Scientist: The target is the bacterial RNA polymerase subunit sigma-24 from division WOR-3, possibly just one domain of it: MSKYRGLTDAELVKLVQAGGVEPFDELVRRHQVKIHDLCYKMLRNYDDAKDMAQETFIKAYRKINKFAGRAKFSTWLYRIAVNNCLNFLKRQKPAEELFEEITSSGKEDPVEKYKSKKFGEMIRAAVAKLPTVQKAVFTLRTLQDLPYQEVSEILKKPVSTIKVNHHLAVKNLRQYLKGKI

The starting design is a 73-residue minibinder: MPKKSYENFMYNFKVVGELLGEKVLKIKNLEDLKKILKKKPKMSKVFDEFLKQASEEQKKKVMKVVERLKGDQ

Computed backbone of the complex, before any changes:
Amino acid sequence: MSKYRGLTDAELVKLVQAGGVEPFDELVRRHQVKIHDLCYKMLRNYDDAKDMAQETFIKAYRKINKFAGRAKFSTWLYRIAVNNCLNFLKRQKPAEELFEEITSSGKEDPVEKYKSKKFGEMIRAAVAKLPTVQKAVFTLRTLQDLPYQEVSEILKKPVSTIKVNHHLAVKNLRQYLKGKI
Amino acid sequence: MPKKSYENFMYNFKVVGELLGEKVLKIKNLEDLKKILKKKPKMSKVFDEFLKQASEEQKKKVMKVVERLKGDQ
């Protein structure tokens, strides 16, 4: 384990492709925080993000022989993670229903109100209403601060398409949150 | 979850900044945050409003993380 910490991602990938298991544990150790953070920003649910991050590494291990090394290993991982999150979101209830649930008061008990918490929930719910590609582009570009070229590589879409979807995401969010911010 | 309060705060801050047409660059330390707040009055108002609405526990956690990320005064 410690003997792998001096190796690059590319070197570790080659060792895994040659049948090594321990080099892959090092790749997980290096990337798990970043992948979990991406999944959390996509899903805004800690347990779901944990599950999708774990699934990302399981799939990465199974598919690593198909990784050609043309992109950085981290970019390839992000692609798997984003696809996992988008597929997971397709199976959830509609974002409109979630938005309504968040904005209505519960009857569980007299909970201390955090105005910042309510605003944050409305923002999260608004992002959740975005069409799936717009949500991925907005998350990668605005929240992860990735340049358009890298977002293009992750999503396998032209930079022009990425820019259009980012613009539409911003436009939709402005409309969803009109008068609420 | 010591980092979650900061990340939730910054998530919301970045979303609002983008919607207001303000580019919110990567904030690595307190100096970066101070530059943004000084140069971008709209973002300064947003930051203050979020802090006013945060609990005292959340305020302490956000400011502690910002200070730990290191910035010169």

Where do they meet?

Colleague: Mostly along the binder's first helix, which lies across the target's hydrophobic I123, F138, L143, V170 and L173, with K41, R44 and R174 around them. All structures and effects on binding here are computed, not measured.

Scientist: Take Y11→I in that helix. The binder's tyrosine rests against target K41, R44 and L143.

Colleague: The design ranks about level with the parent sequence, the best so far, which only a better design replaces. Isoleucine keeps those partners and adds target Y40, so the aromatic ring seems dispensable.

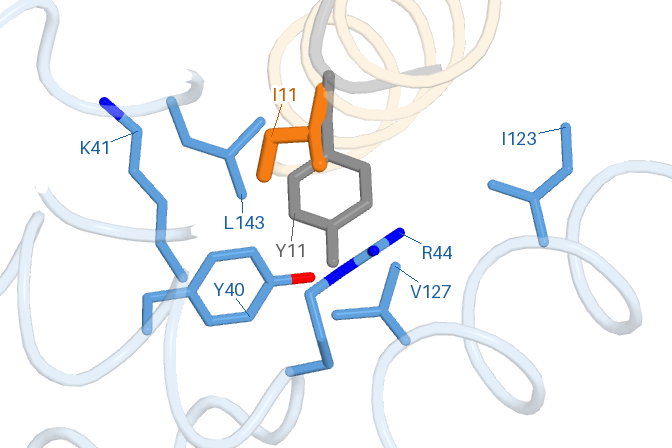
Y11→I near target Y40, K41, R44 and L143, with the old side chain gray, the new one orange and target residues blue. Here and below, any dashes link polar atoms that lie close in one sampled model; the description keeps to bonds found in a majority of the models.

Scientist: In helix 2, binder K26 just grazes target D145. What about K26→R?

Colleague: No real difference is predicted. The longer arginine settles against D145, but the closer contact with this acid apparently adds little.

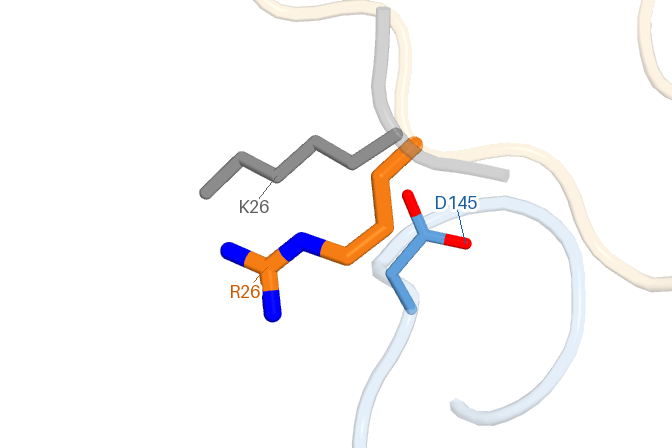
K26→R beside target D145.

Scientist: And K26→Q, which removes the charge near D145?

Colleague: That is neutral too. Glutamine makes no lasting target contact, suggesting the design doesn't depend on a positive charge there.

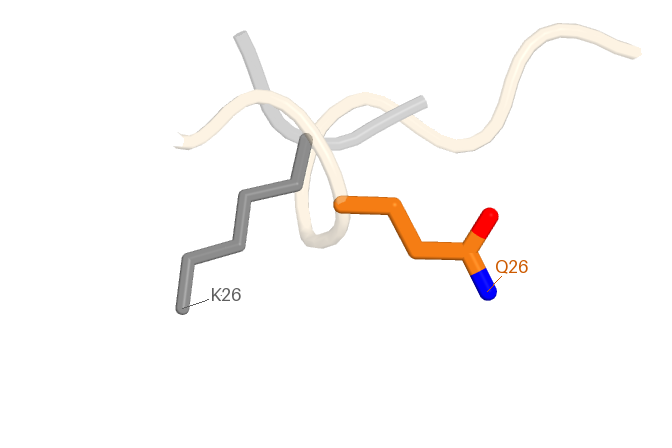
K26→Q, with the old binder overlaid on the new pose and no target residue close enough to draw.

Scientist: Binder Q53, in helix 4, touches target S116. How does Q53→H fare?

Colleague: Its rank is essentially unchanged. Histidine lies against target Y114 and K115 instead, probably trading one minor contact for another.

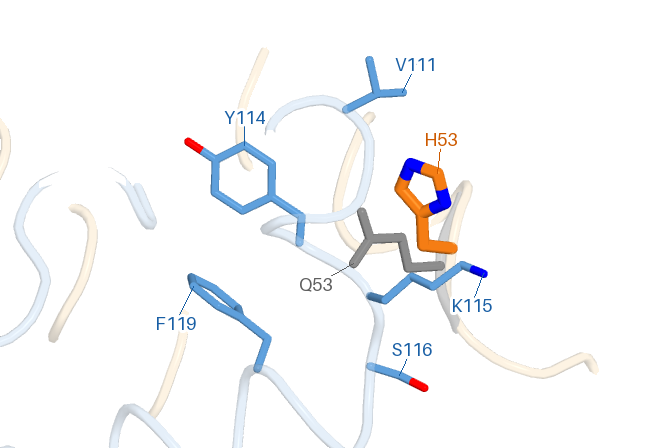
Q53→H near target Y114, K115 and S116.

Scientist: Suppose the residue touching S116 gets longer and charged, with Q53→R?

Colleague: It is expected neither to help nor to hurt. Arginine stays against target S116, forms a backbone hydrogen bond with it and reaches F119. The position looks tolerant of varied polar side chains.

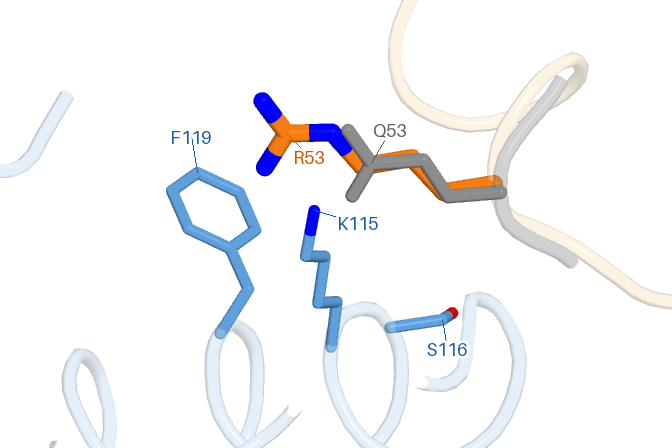
Q53→R near target K115, S116 and F119.

Scientist: Binder E7 sits close to another acid, target D37. What does E7→Q do?

Colleague: The ranking hardly moves. Glutamine removes the like-charge pairing, touches target Y40 and Y46, and hydrogen bonds to Y46. Perhaps water already screens the repulsion, leaving little to gain.

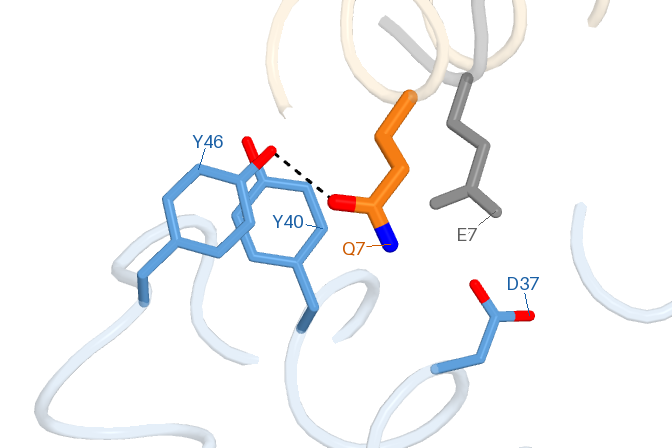
E7→Q near target D37, Y40 and Y46.

Scientist: Back to the tyrosine against target K41, R44 and L143. How about Y11→L?

Colleague: It ties with the parent sequence. Leucine has the same partners as isoleucine, and in both designs binder N12 gains a hydrogen bond to target R44. A sizeable hydrophobic side chain seems sufficient to cover L143 and the nonpolar stems of K41 and R44.

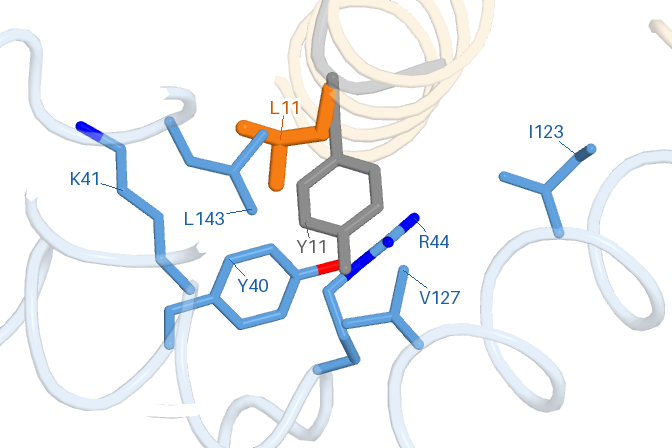
Y11→L near target Y40, K41, R44 and L143.

Scientist: Binder K40 is in a loop, with no persistent target contact. What happens with K40→H?

Colleague: This design ranks far higher and becomes the parent sequence. Histidine makes no persistent contact in it either, but binder N8 and Y11 now meet target R124, and binder N12 meets G120. The loop may affect how the binder sits, though the contacts don't establish the cause.

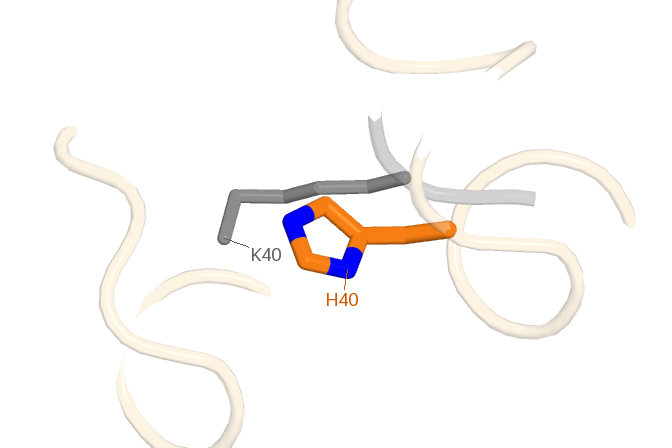
K40→H, with the old binder overlaid on the new pose and no target residue within drawing range.

Scientist: Binder N12 now touches target G120 and I123 and hydrogen bonds to R124. And with N12→T?

Colleague: The outcome is much the same as for the parent sequence. Threonine contacts target F119 instead, and several contacts elsewhere drop away, including binder K42 with target K180. The hydrogen bond to R124 appears optional.

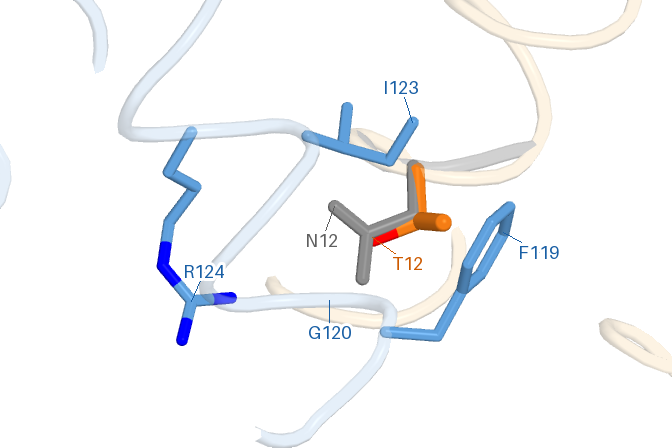
N12→T near target F119, G120, I123 and R124.

Scientist: Binder K4 only brushes target Y40 in this pose. What of K4→V?

Colleague: No appreciable effect is expected. The shorter valine has no stable contact with the target, and there was probably little to lose.

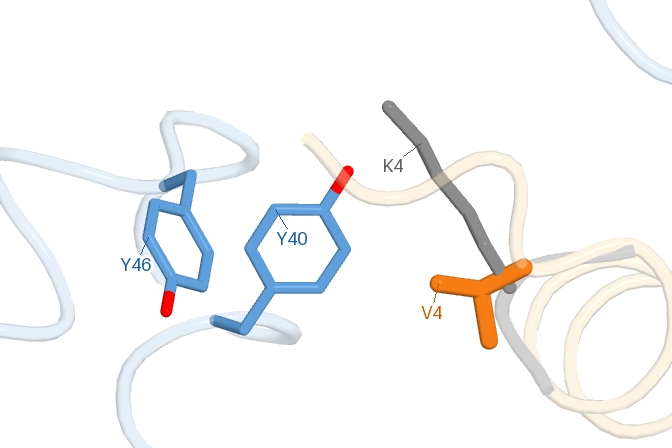
K4→V near target Y40 and Y46.

Scientist: Binder K42, in helix 4, lies against target F119, K180 and I181 and hydrogen bonds to the K180 backbone. How does K42→Y compare?

Colleague: It ranks lower, so lysine stays. Tyrosine keeps those neighbours but loses the hydrogen bond, and binder V16 parts from target F119. A flexible, positive side chain may suit the target's chain end better than a rigid ring.

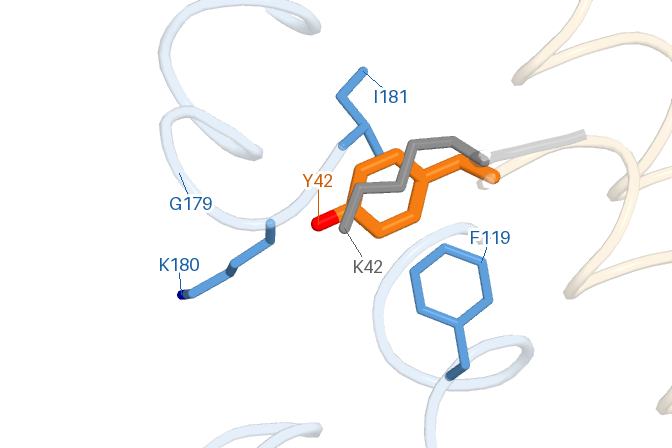
K42→Y near target F119, K180 and I181.

Scientist: Binder L25, in helix 2, leans on target D145. What about L25→V?

Colleague: The two designs rank about equally. Valine no longer holds that contact, and binder L19 loses target I181. A hydrocarbon against a charged aspartate is presumably worth little.

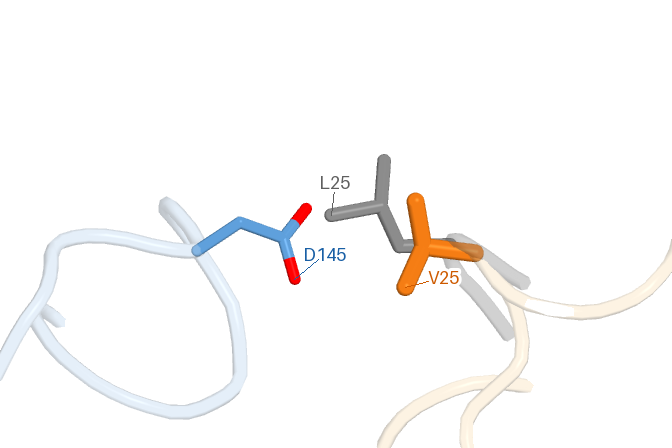
L25→V beside target D145.

Scientist: Returning to the lysine that skims target Y40, what does K4→L give?

Colleague: Another tie. Leucine also only skims Y40, while binder N8 loses target R124. With lysine, valine and leucine faring alike, this position seems peripheral.

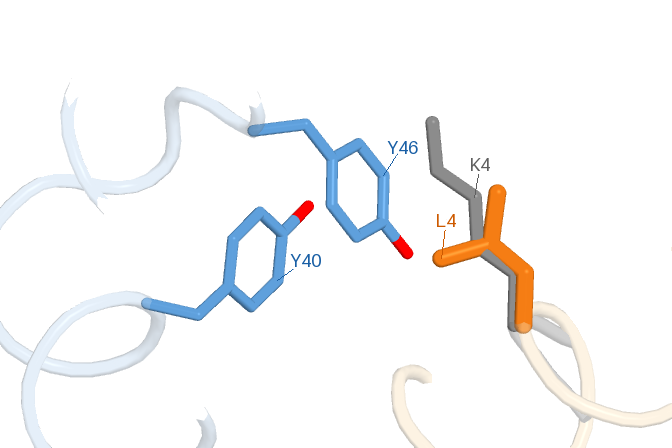
K4→L near target Y40 and Y46.

Scientist: Binder K14 touches target L143, hydrogen bonds to its backbone and forms a salt bridge with D145. What follows from K14→V?

Colleague: The rank holds about steady. Valine gives up both polar links but lies against target T142 and L143. Binder K26 takes up a salt bridge with D145, which may compensate, although some other contacts are lost.

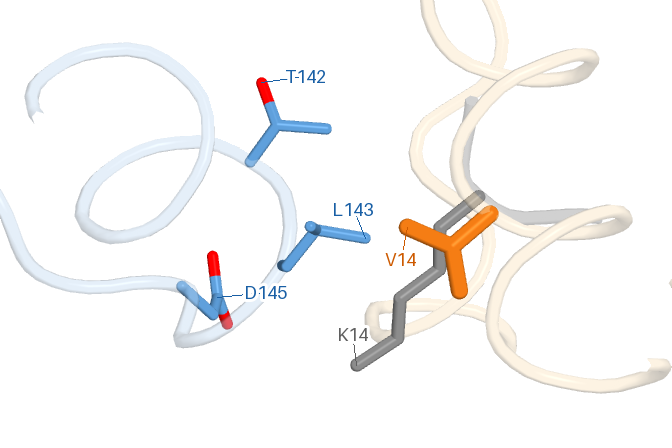
K14→V near target T142, L143 and D145.

Scientist: Binder Y6, in helix 1, has no regular contact with the target. What about removing its hydroxyl with Y6→F?

Colleague: That is expected to help greatly, and it joins K40→H in the parent sequence. Phenylalanine stays off the target too. Binder Y11 shifts from target V127 to I123, and binder N12 from G120 to F119, while binder K14 nears the like-charged target K41. A more hydrophobic ring might settle helix 1 within the binder's fold, but the contacts alone don't explain the gain.

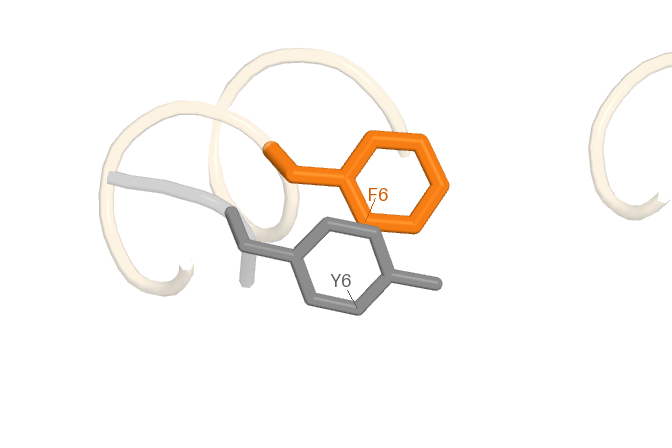
Y6→F, with no target residue close enough to draw.

Scientist: Binder R68, in helix 5, lies against target R141 and T142, hydrogen bonds to their backbones and pairs with D145, though it shares R141's charge. How does R68→P do?

Colleague: It ranks far lower and is dropped. Proline keeps none of those contacts, and helix 1 rearranges its own, with binder Y11 leaving target I123. Proline also lacks the backbone NH that a helix relies on, so lost bonds, a distorted helix or both could be responsible.

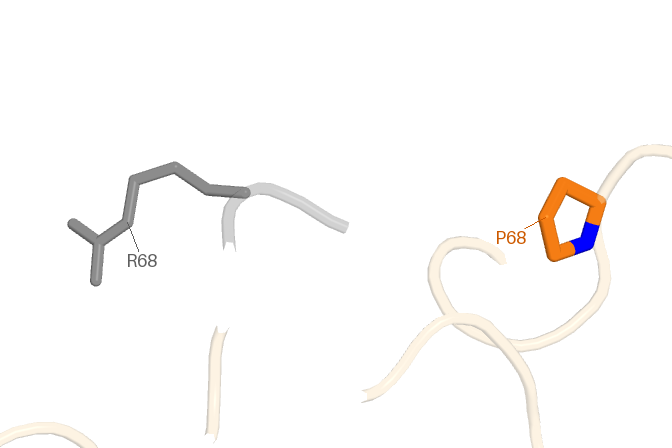
R68→P, with the old binder overlaid on the new pose and no target residue near enough to show.

Scientist: Which design is best overall?

Colleague: The one with K40→H + Y6→F, which ranks far higher than the start and has a confidently predicted interface: MPKKSFENFMYNFKVVGELLGEKVLKIKNLEDLKKILKKHPKMSKVFDEFLKQASEEQKKKVMKVVERLKGDQ

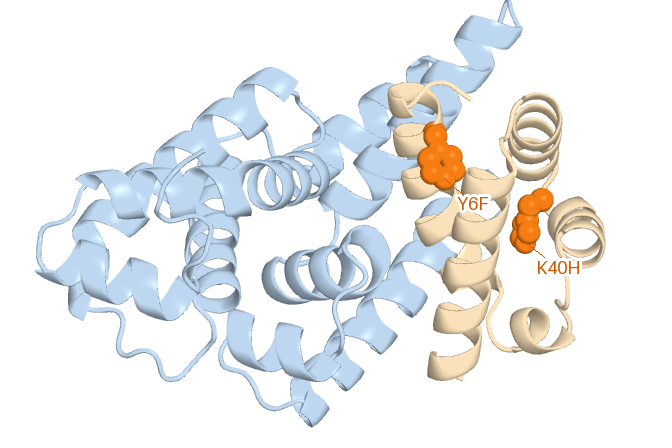
The whole final complex, with the target pale blue, the binder pale orange and side chains that differ from the start as orange spheres.

Scientist: So what does this target want from a binder?

Colleague: The predictions favor a helix with hydrophobic side chains along one face. Binder Y11 covers target R44, I123, R124 and L143, and leucine or isoleucine did as well there in the starting design. Binder V15 meets target I123 and F138, V16 meets I181, and L19 meets L173 and R174. Among the polar residues, binder N8 hydrogen bonds to target R44, and E18 to T142. Those last five binder positions are never varied, so their roles rest on the modelled structure.

On one flank, binder K42, M43 and V46 gather around target F119, with lysine preferred to tyrosine at 42. On the other, binder R68 offers a long, positive hydrogen-bond donor to the target's R141 and T142 backbones and to D145, while binder D72 pairs with R141.

The predictions also favor phenylalanine at binder position 6 and histidine at 40, which touches target I181 in the final model. Neither contacts the target steadily when introduced, so positions off the interface deserve attention. Added contacts at binder positions 7, 26 and 53 bring no clear predicted benefit, and the changes to avoid are tyrosine at 42 and, above all, proline at 68.